Student: The target is transcription elongation factor GreA: MIDDNEILFTKEGLAKLQKEYDDLVNIQKPQLLQDLANARSLGDLSENAAYSEARRRQSFIEGRIAELSEILKNAKVMKKEKSDKVQLGSKIKVHLDGQEEEFLIVSSDEADLSAGKISKDSPLGRALFGKVIGDQVKVEAPIGKVEYTILEVD

The starting minibinder is: SLNDLGPIPNFGPGFSEEQLERYLESYKEKLEAIKDSEDEYDIRRRKRLRLIIEGIEEELEKRRNQ

Predicted structure:
């Protein structure tokens, strides 16, 4: 049972967020601090455009670090369990109007429709979740209602 | 009972005969690959695959007799 404070990720998704956090903490923040120090040496700080810009960057960087710190603190790698039902991490093949498509069910933070990664919380993801081979699902799309048939669940 | 196997699959409307034949062959291969497994997941999957295969075979027979 997933705790309300836990956020499930694929292994790749979590690694990407950890890499962003490390870059912010180990590279961007130290550079920012140097930029702030350099800007102070240029005189009146209230009228200094370089200092104002560095302070704006500081707010963004520290905000993102705090956000990522909270996400990473609550993150959990979802182990893909063997299942006959669509779940987080499932690769599915579907049929729509004579065409076959493949989707990977991911968390909302990992969604990328151009790569076939659909969020479990999207309309399509919610309709597919918990379904098995042979099930038909109807989903509202920009062109109207469409009906998918599930051909495979891995 | 059929209720234990989940909803009955419907591979009739919207599928070409060529698609149904291709899927039938693929599902038969998958069924053969797990025919002797005692894993609970594979047992449920075999039952689902048999139901799908029977449905496709019935639809193909229906179309060939029209």
């Amino acid at each position: 049972m997933i705790d309300d404070n836990e956020i499930l990720f694929t292994k790749e998704g979590l690694a990407k967020l950890q890499k962003e956090y490390d870059d912010l903490v180990n590279i961007q923040k130290p550079q920012l601090l140097q930029d702030l120090a350099n800007a102070r040496s240029l005189g009146d700080l209230s009228e200094n455009a370089a200092y104002s810009e560095a302070r704006r960057r500081q707010s963004f960087i520290e905000g993102r670090i705090a956000e990522l710190s909270e996400i990473l603190k609550n993150a959990k790698v979802m182990k893909k369990e063997k299942s006959d039902k669509v779940q987080l991490g499932s690769k599915i093949k579907v049929h729509l109007d004579g065409q076959e498509e493949e989707f990977l069910i991911v968390s909302s933070d990992e969604a990328d429709l151009s790569a076939g990664k659909i969020s479990k919380d999207s309309p399509l993801g919610r309709a597919l979740f918990g379904k098995v081979i042979g099930d038909q699902v109807k989903v509202e799309a920009p062109i109207g209602k469409v009906e998918y048939t599930i051909l495979e669940v891995d | 009972s059929l209720n234990d196997l989940g909803p009955i699959p419907n591979f009739g409307p919207g599928f070409s005969e060529e698609q149904l034949e291709r899927y039938l062959e693929s599902y038969k291969e998958k069924l053969e690959a797990i025919k002797d497994s005692e894993d609970e997941y594979d047992i449920r999957r075999r039952k689902r695959l048999r139901l799908i295969i029977e449905g496709i075979e019935e639809e193909l027979e229906k179309r060939r007799n029209q």

All structures and outcomes here come from prediction, not measurement.

The first step is R48M. Binder R48 lies against target V132, hydrogen-bonds to the I133 backbone and forms a salt bridge with D135. Would you expect this mutation to destabilise the complex?

Tutor: Yes, it is likely greatly destabilised, and no reliable bound pose emerges. Methionine is long but uncharged, so it presumably cannot replace arginine's polar contacts.

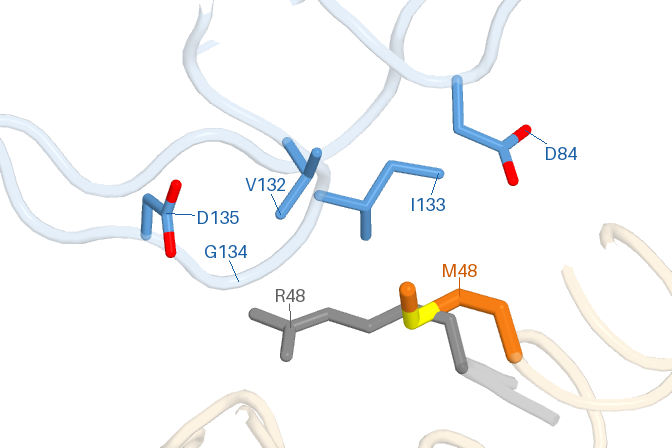
R48M, with the old side chain gray, the new one orange and target residues, including V132, I133 and D135, blue. Here and below, any dashes link polar atoms that lie close in one sampled model; the text goes by what most predictions agree on, which may be fewer bonds.

Student: What happens with F15L and R48Y together? Binder loop residue F15 rests on target H95 and T149, while R48 pairs with target D135.

Tutor: Binding probably deteriorates sharply, leaving the binder's placement uncertain. Tyrosine cannot form the salt bridge, though either mutation could be responsible.

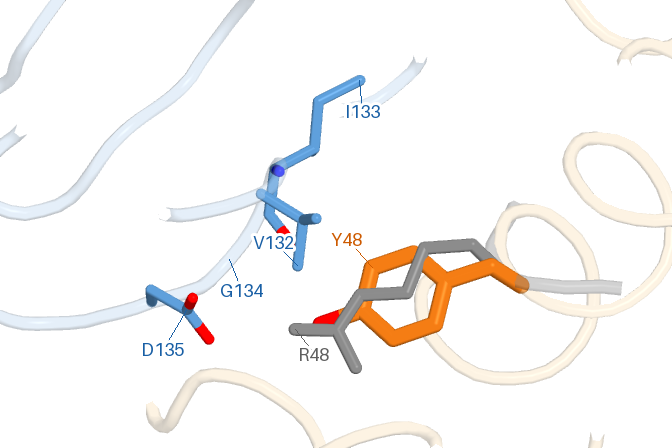
R48Y, laid onto the earlier pose, near target I133 and D135.

Student: Judge F15N alone, which removes that ring from target H95 and T149: does binding drop?

Tutor: Yes, predicted binding drops steeply, with no dependable pose. Small, polar asparagine probably cannot cover these strand residues as phenylalanine does.

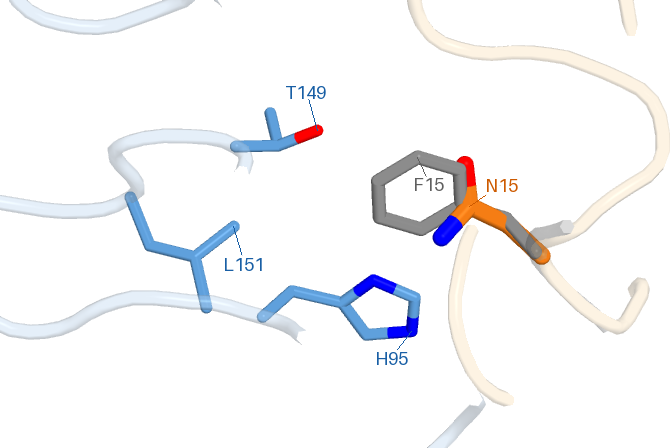
F15N, laid onto the earlier pose, near target H95 and T149.

Student: Binder loop residue F11 touches target L151. Estimate whether F11L improves, impairs or maintains binding.

Tutor: It likely impairs it, and the pose becomes uncertain. Leucine is still hydrophobic, so the ring's size or shape may matter.

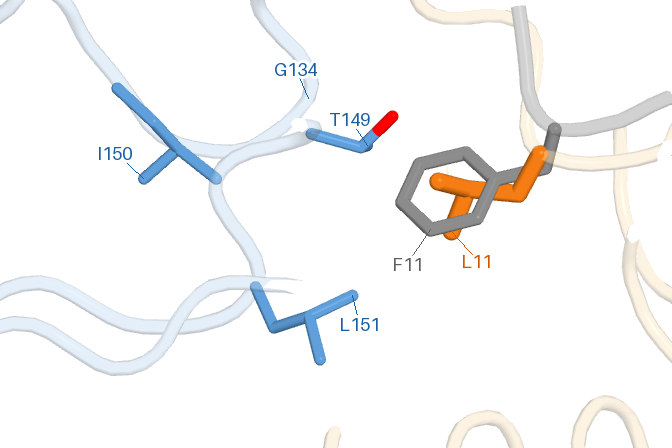
F11L near target T149 and L151.

Student: D42, on binder helix 2, forms a salt bridge with target K82. Does binding get worse or better with D42S?

Tutor: Most likely neither. Serine makes no lasting contact, and binder D39 also loses its bridge to K82, suggesting that both bridges are dispensable. The starting sequence remains the best design so far.

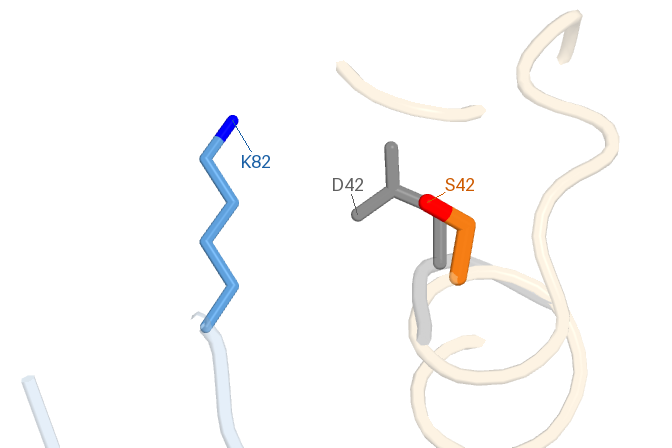
D42S beside target K82.

Student: Would you expect Y27F, D39S, R46K and R48A together to destabilise the complex? Binder Y27 touches target I133 and hydrogen-bonds to the L151 backbone. D39 and R48 pair with target K82 and D135 respectively, and R46 has no steady partner.

Tutor: Yes, it is likely severely destabilised, with no trustworthy pose. Losing R48 could suffice, so this says little about the other mutations.

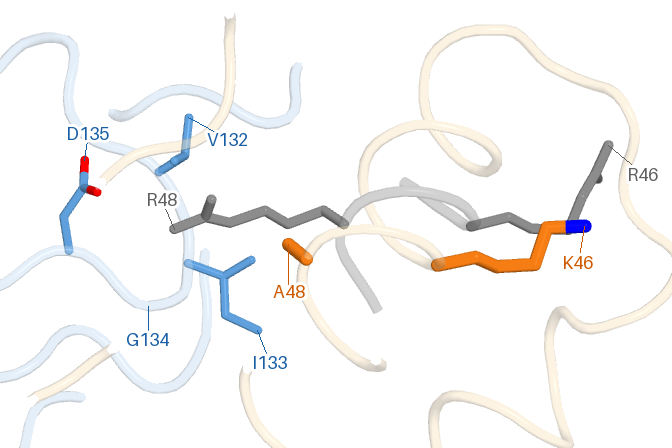
R48A and R46K, with target V132, I133 and D135.

Student: What happens with F15N plus Y27R, replacing the rings at target H95 and T149 and at target I133 and L151?

Tutor: Binding probably deteriorates greatly, and no clear pose forms. F15N alone already does that, so the effect of Y27R is unresolved.

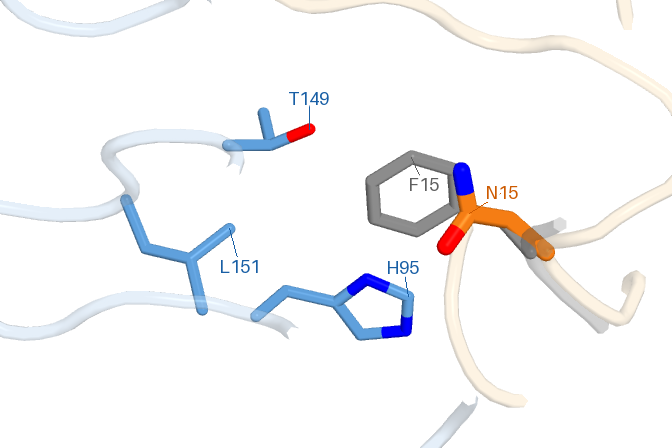
F15N, overlaid on the earlier pose, with target H95, T149 and L151.

Student: Judge F15E with D42S, changing the residues that meet target H95, T149 and K82: does binding drop?

Tutor: Yes, it is predicted to fall a long way, without a settled pose. Since D42S alone is tolerated, the likely cause is a charge replacing the aromatic ring.

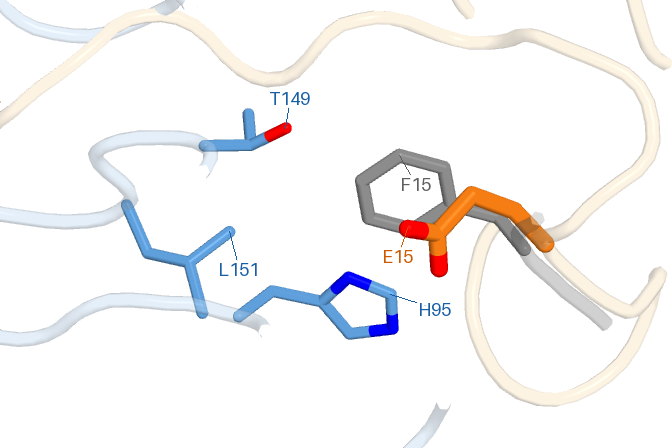
F15E, overlaid on the earlier pose, near target H95 and T149.

Student: Estimate the effect of N10T with E17I. The backbone of binder N10 hydrogen-bonds to target Q136, while E17, on helix 1, has no regular target contact.

Tutor: The pair likely improves binding, giving the best design so far. T10 keeps the backbone bond and adds another hydrogen bond to Q136. Binder G14 gains a backbone bond with target G98, while F11 leaves target L151. Threonine's hydroxyl may help, but I17, though not in steady contact, could also contribute.

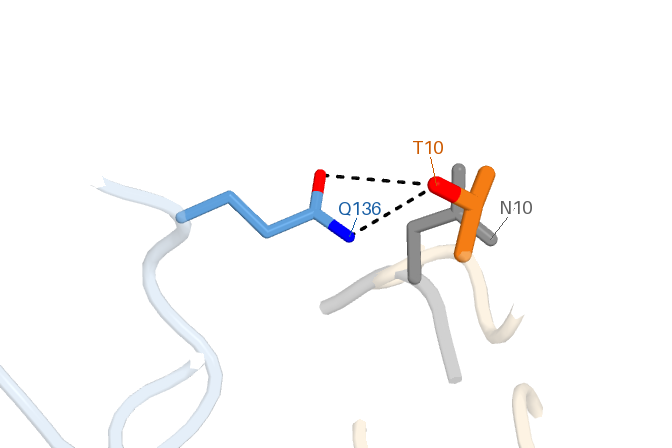
N10T beside target Q136.

Student: Here binder R48 lies along target V132, I133 and G134, still bonding to the I133 backbone and D135. Is binding worse or better with R48K?

Tutor: Much worse, most likely, with no reliable pose. Positive charge alone seems insufficient: arginine's broad guanidinium group can engage a backbone carbonyl and a carboxylate together, which is harder for lysine.

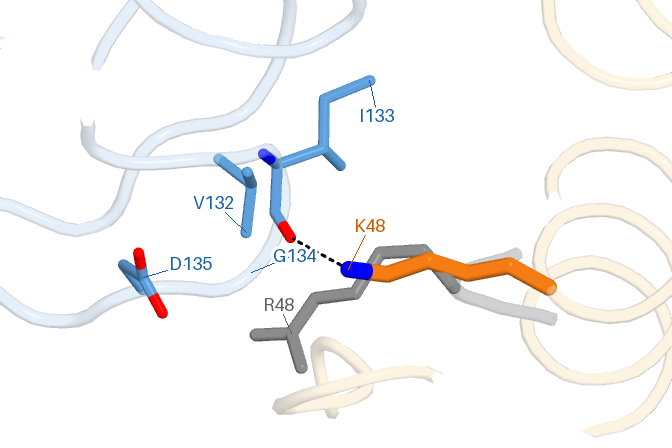
R48K near target V132, I133, G134 and D135.

Student: Y41, on binder helix 2, leans on the target loop at K82, S83 and D84. Would you expect Y41S to destabilise the complex?

Tutor: No, it is likely stabilised, and the mutation is kept. Serine still touches S83 and D84. Binder F11, Y27 and K30 gain packing against target L151, I133 and E152 respectively, although the bonds from T10 to target Q136 and G14 to target G98 disappear. A smaller residue may let the binder settle differently.

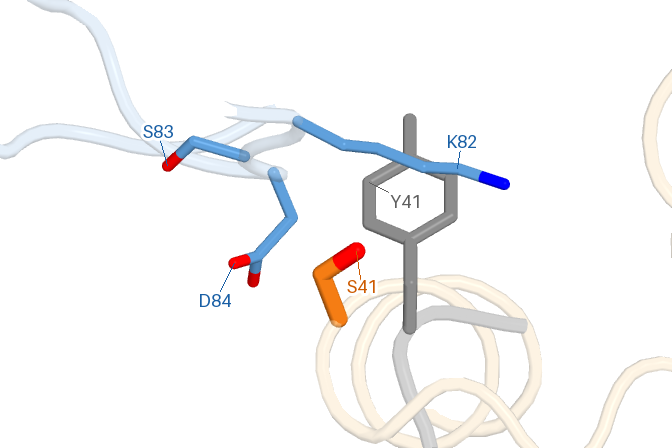
Y41S beside target K82, S83 and D84.

Student: What happens when we add G14S and R22K? Binder G14 now hydrogen-bonds through its backbone to target H95, and R22, on helix 1, pairs with target E100.

Tutor: Binding probably improves, so both carry forward. S14 meets target D97, and K22 preserves the salt bridge. T10 regains its backbone bond to target Q136, and binder R48 and L49 settle against target I133, while binder F11, Y27 and S41 lose some packing. The D97 contact may help, but neither mutation is isolated.

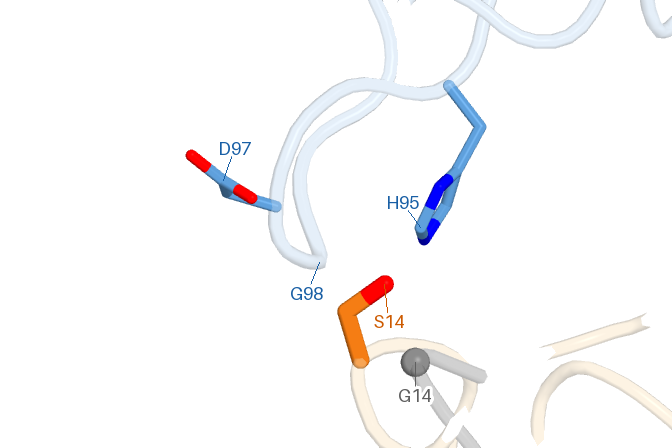
G14S near target H95, D97 and G98.

Student: Judge P7Y, T10R, R45L and I52V together: does binding drop? Binder P7 has no steady partner, and T10 bonds to target Q136. R45 touches target D84 and hydrogen-bonds to the V153 backbone, while I52 rests on target I133 and G134.

Tutor: No, predicted binding climbs, making this the best design so far. Y7 hydrogen-bonds to target D135, R10 retains the backbone bond, L45 only grazes target D84 and I133, and V52 stays on I133. Binder Y27 regains packing on I133 as R48 and L49 lose it. The new bond or the smaller valine might help, but the credit cannot be divided.

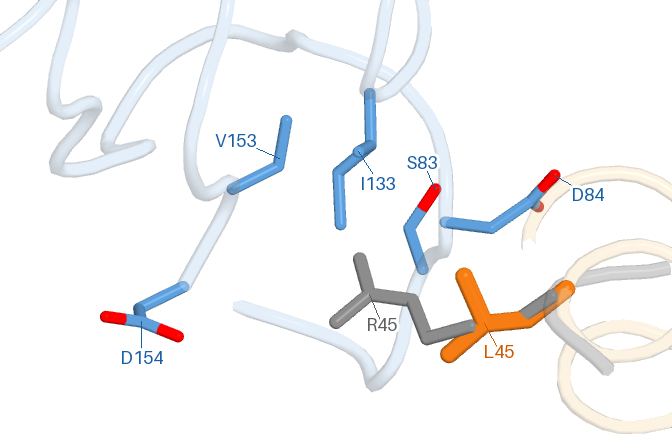
R45L near target D84, I133 and V153.

Student: Estimate the effect of V52L, at that helix 2 contact with target I133.

Tutor: It likely impairs binding. Leucine reaches target I133 and G134, and binder N3, F15 and Q19 gain contacts, but Y7 and P9 lose target D135 and G134 respectively. The longer side chain may displace the binder's loop.

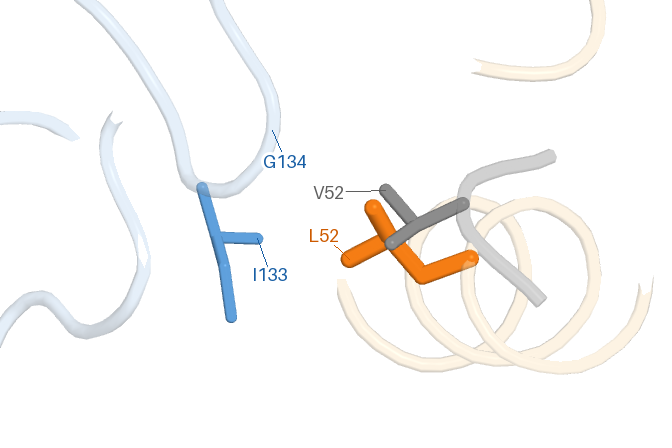
V52L beside target I133 and G134.

Student: Is binding worse or better with F11M, S14G, S41F and L45R? On the target, these binder residues respectively skim T149, touch D97, touch S83, and brush D84 and I133.

Tutor: Far worse, most likely. M11 rests on target T149, G14 scarcely reaches target H95, F41 covers target K82 through D84, and R45 bonds to the target's V153 backbone. Among other shifts, Y7 and D42 lose their bonds to target D135 and K82. Restoring a ring at 41 may undo the benefit of Y41S, though any of these mutations could contribute.

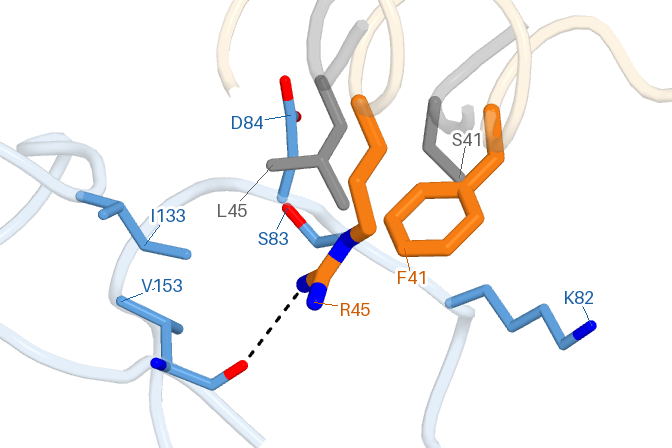
S41F and L45R near target K82, S83, D84 and V153.

Student: Would you expect Y7F with S41V to destabilise the complex? Y7 bonds to target D135, and S41 touches target S83.

Tutor: No, stability likely stays about the same, and neither is kept. F7 has no lasting contact, V41 spans target K82 through D84, and binder D39 bridges to K82. Either the Y7 bond matters little or the gains offset its loss.

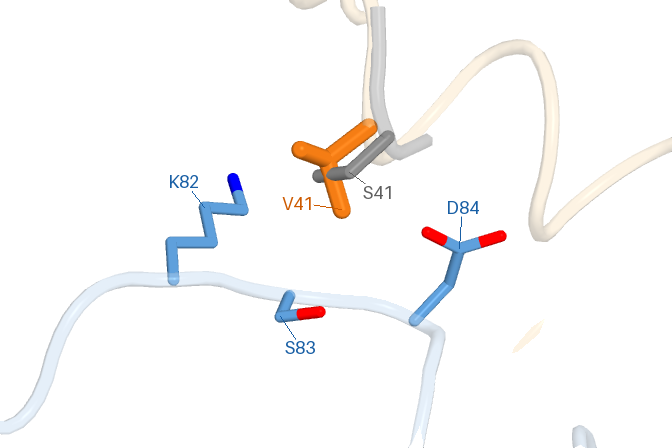
S41V beside target K82, S83 and D84.

Student: What happens with S14G, K22R, Y27F and S41R? S14 touches target D97, K22 pairs with target E100, Y27 meets target I133 and the L151 backbone, and S41 touches target S83.

Tutor: Binding probably deteriorates. G14 makes backbone bonds to target H95 and G98, R22 keeps the bridge, and R41 bonds to the target's K82 backbone, while binder R44 loses packing on target D84. F27 lies against target I133 and L151 without the hydrogen bond. The missing hydroxyl or bulk at 41 may be costly, but the contacts do not settle it.

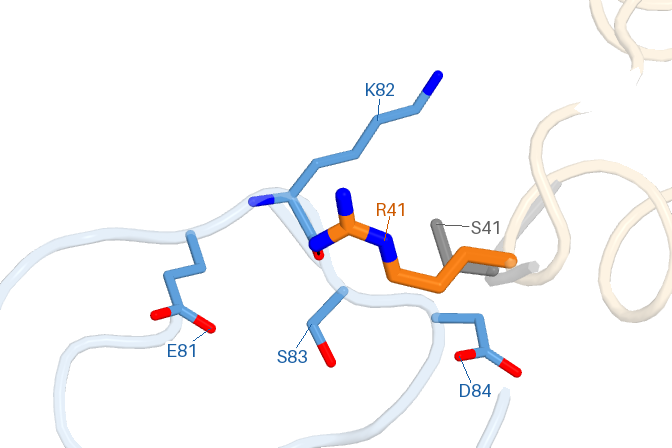
S41R near target K82, S83 and D84.

Student: Which design is best overall?

Tutor: The one carrying P7Y, N10R, G14S, E17I, R22K, Y41S, R45L and I52V, predicted to bind far better than the start: SLNDLGYIPRFGPSFSIEQLEKYLESYKEKLEAIKDSEDESDIRLRKRLRLVIEGIEEELEKRRNQ

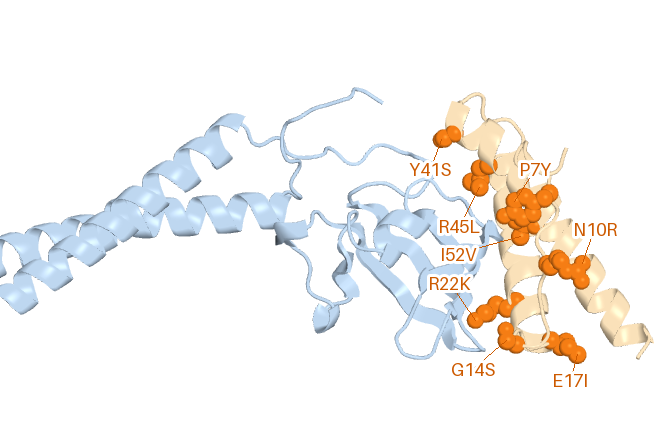
The final complex, with the target pale blue, the binder pale orange and side chains that differ from the start as orange spheres.

Student: What does this target want from a binder?

Tutor: The predictions most clearly favor arginine at binder position 48, engaging target D135 and the I133 backbone, and phenylalanine at 15, over target H95 and T149. They also favor compact residues: serine at 41 beside target S83, and valine rather than leucine at 52 against target I133.

The modelled interface also holds target E100 with binder K22 and Y23, target L151 with Y23 and Y27, and target Q136 with the backbone at 10, though their separate contributions are untested. The salt bridges to target K82 look optional. The predictions argue against replacing R48, even with lysine, putting polar or charged residues at 15, swapping F11 for leucine, or placing a bulky ring at 41.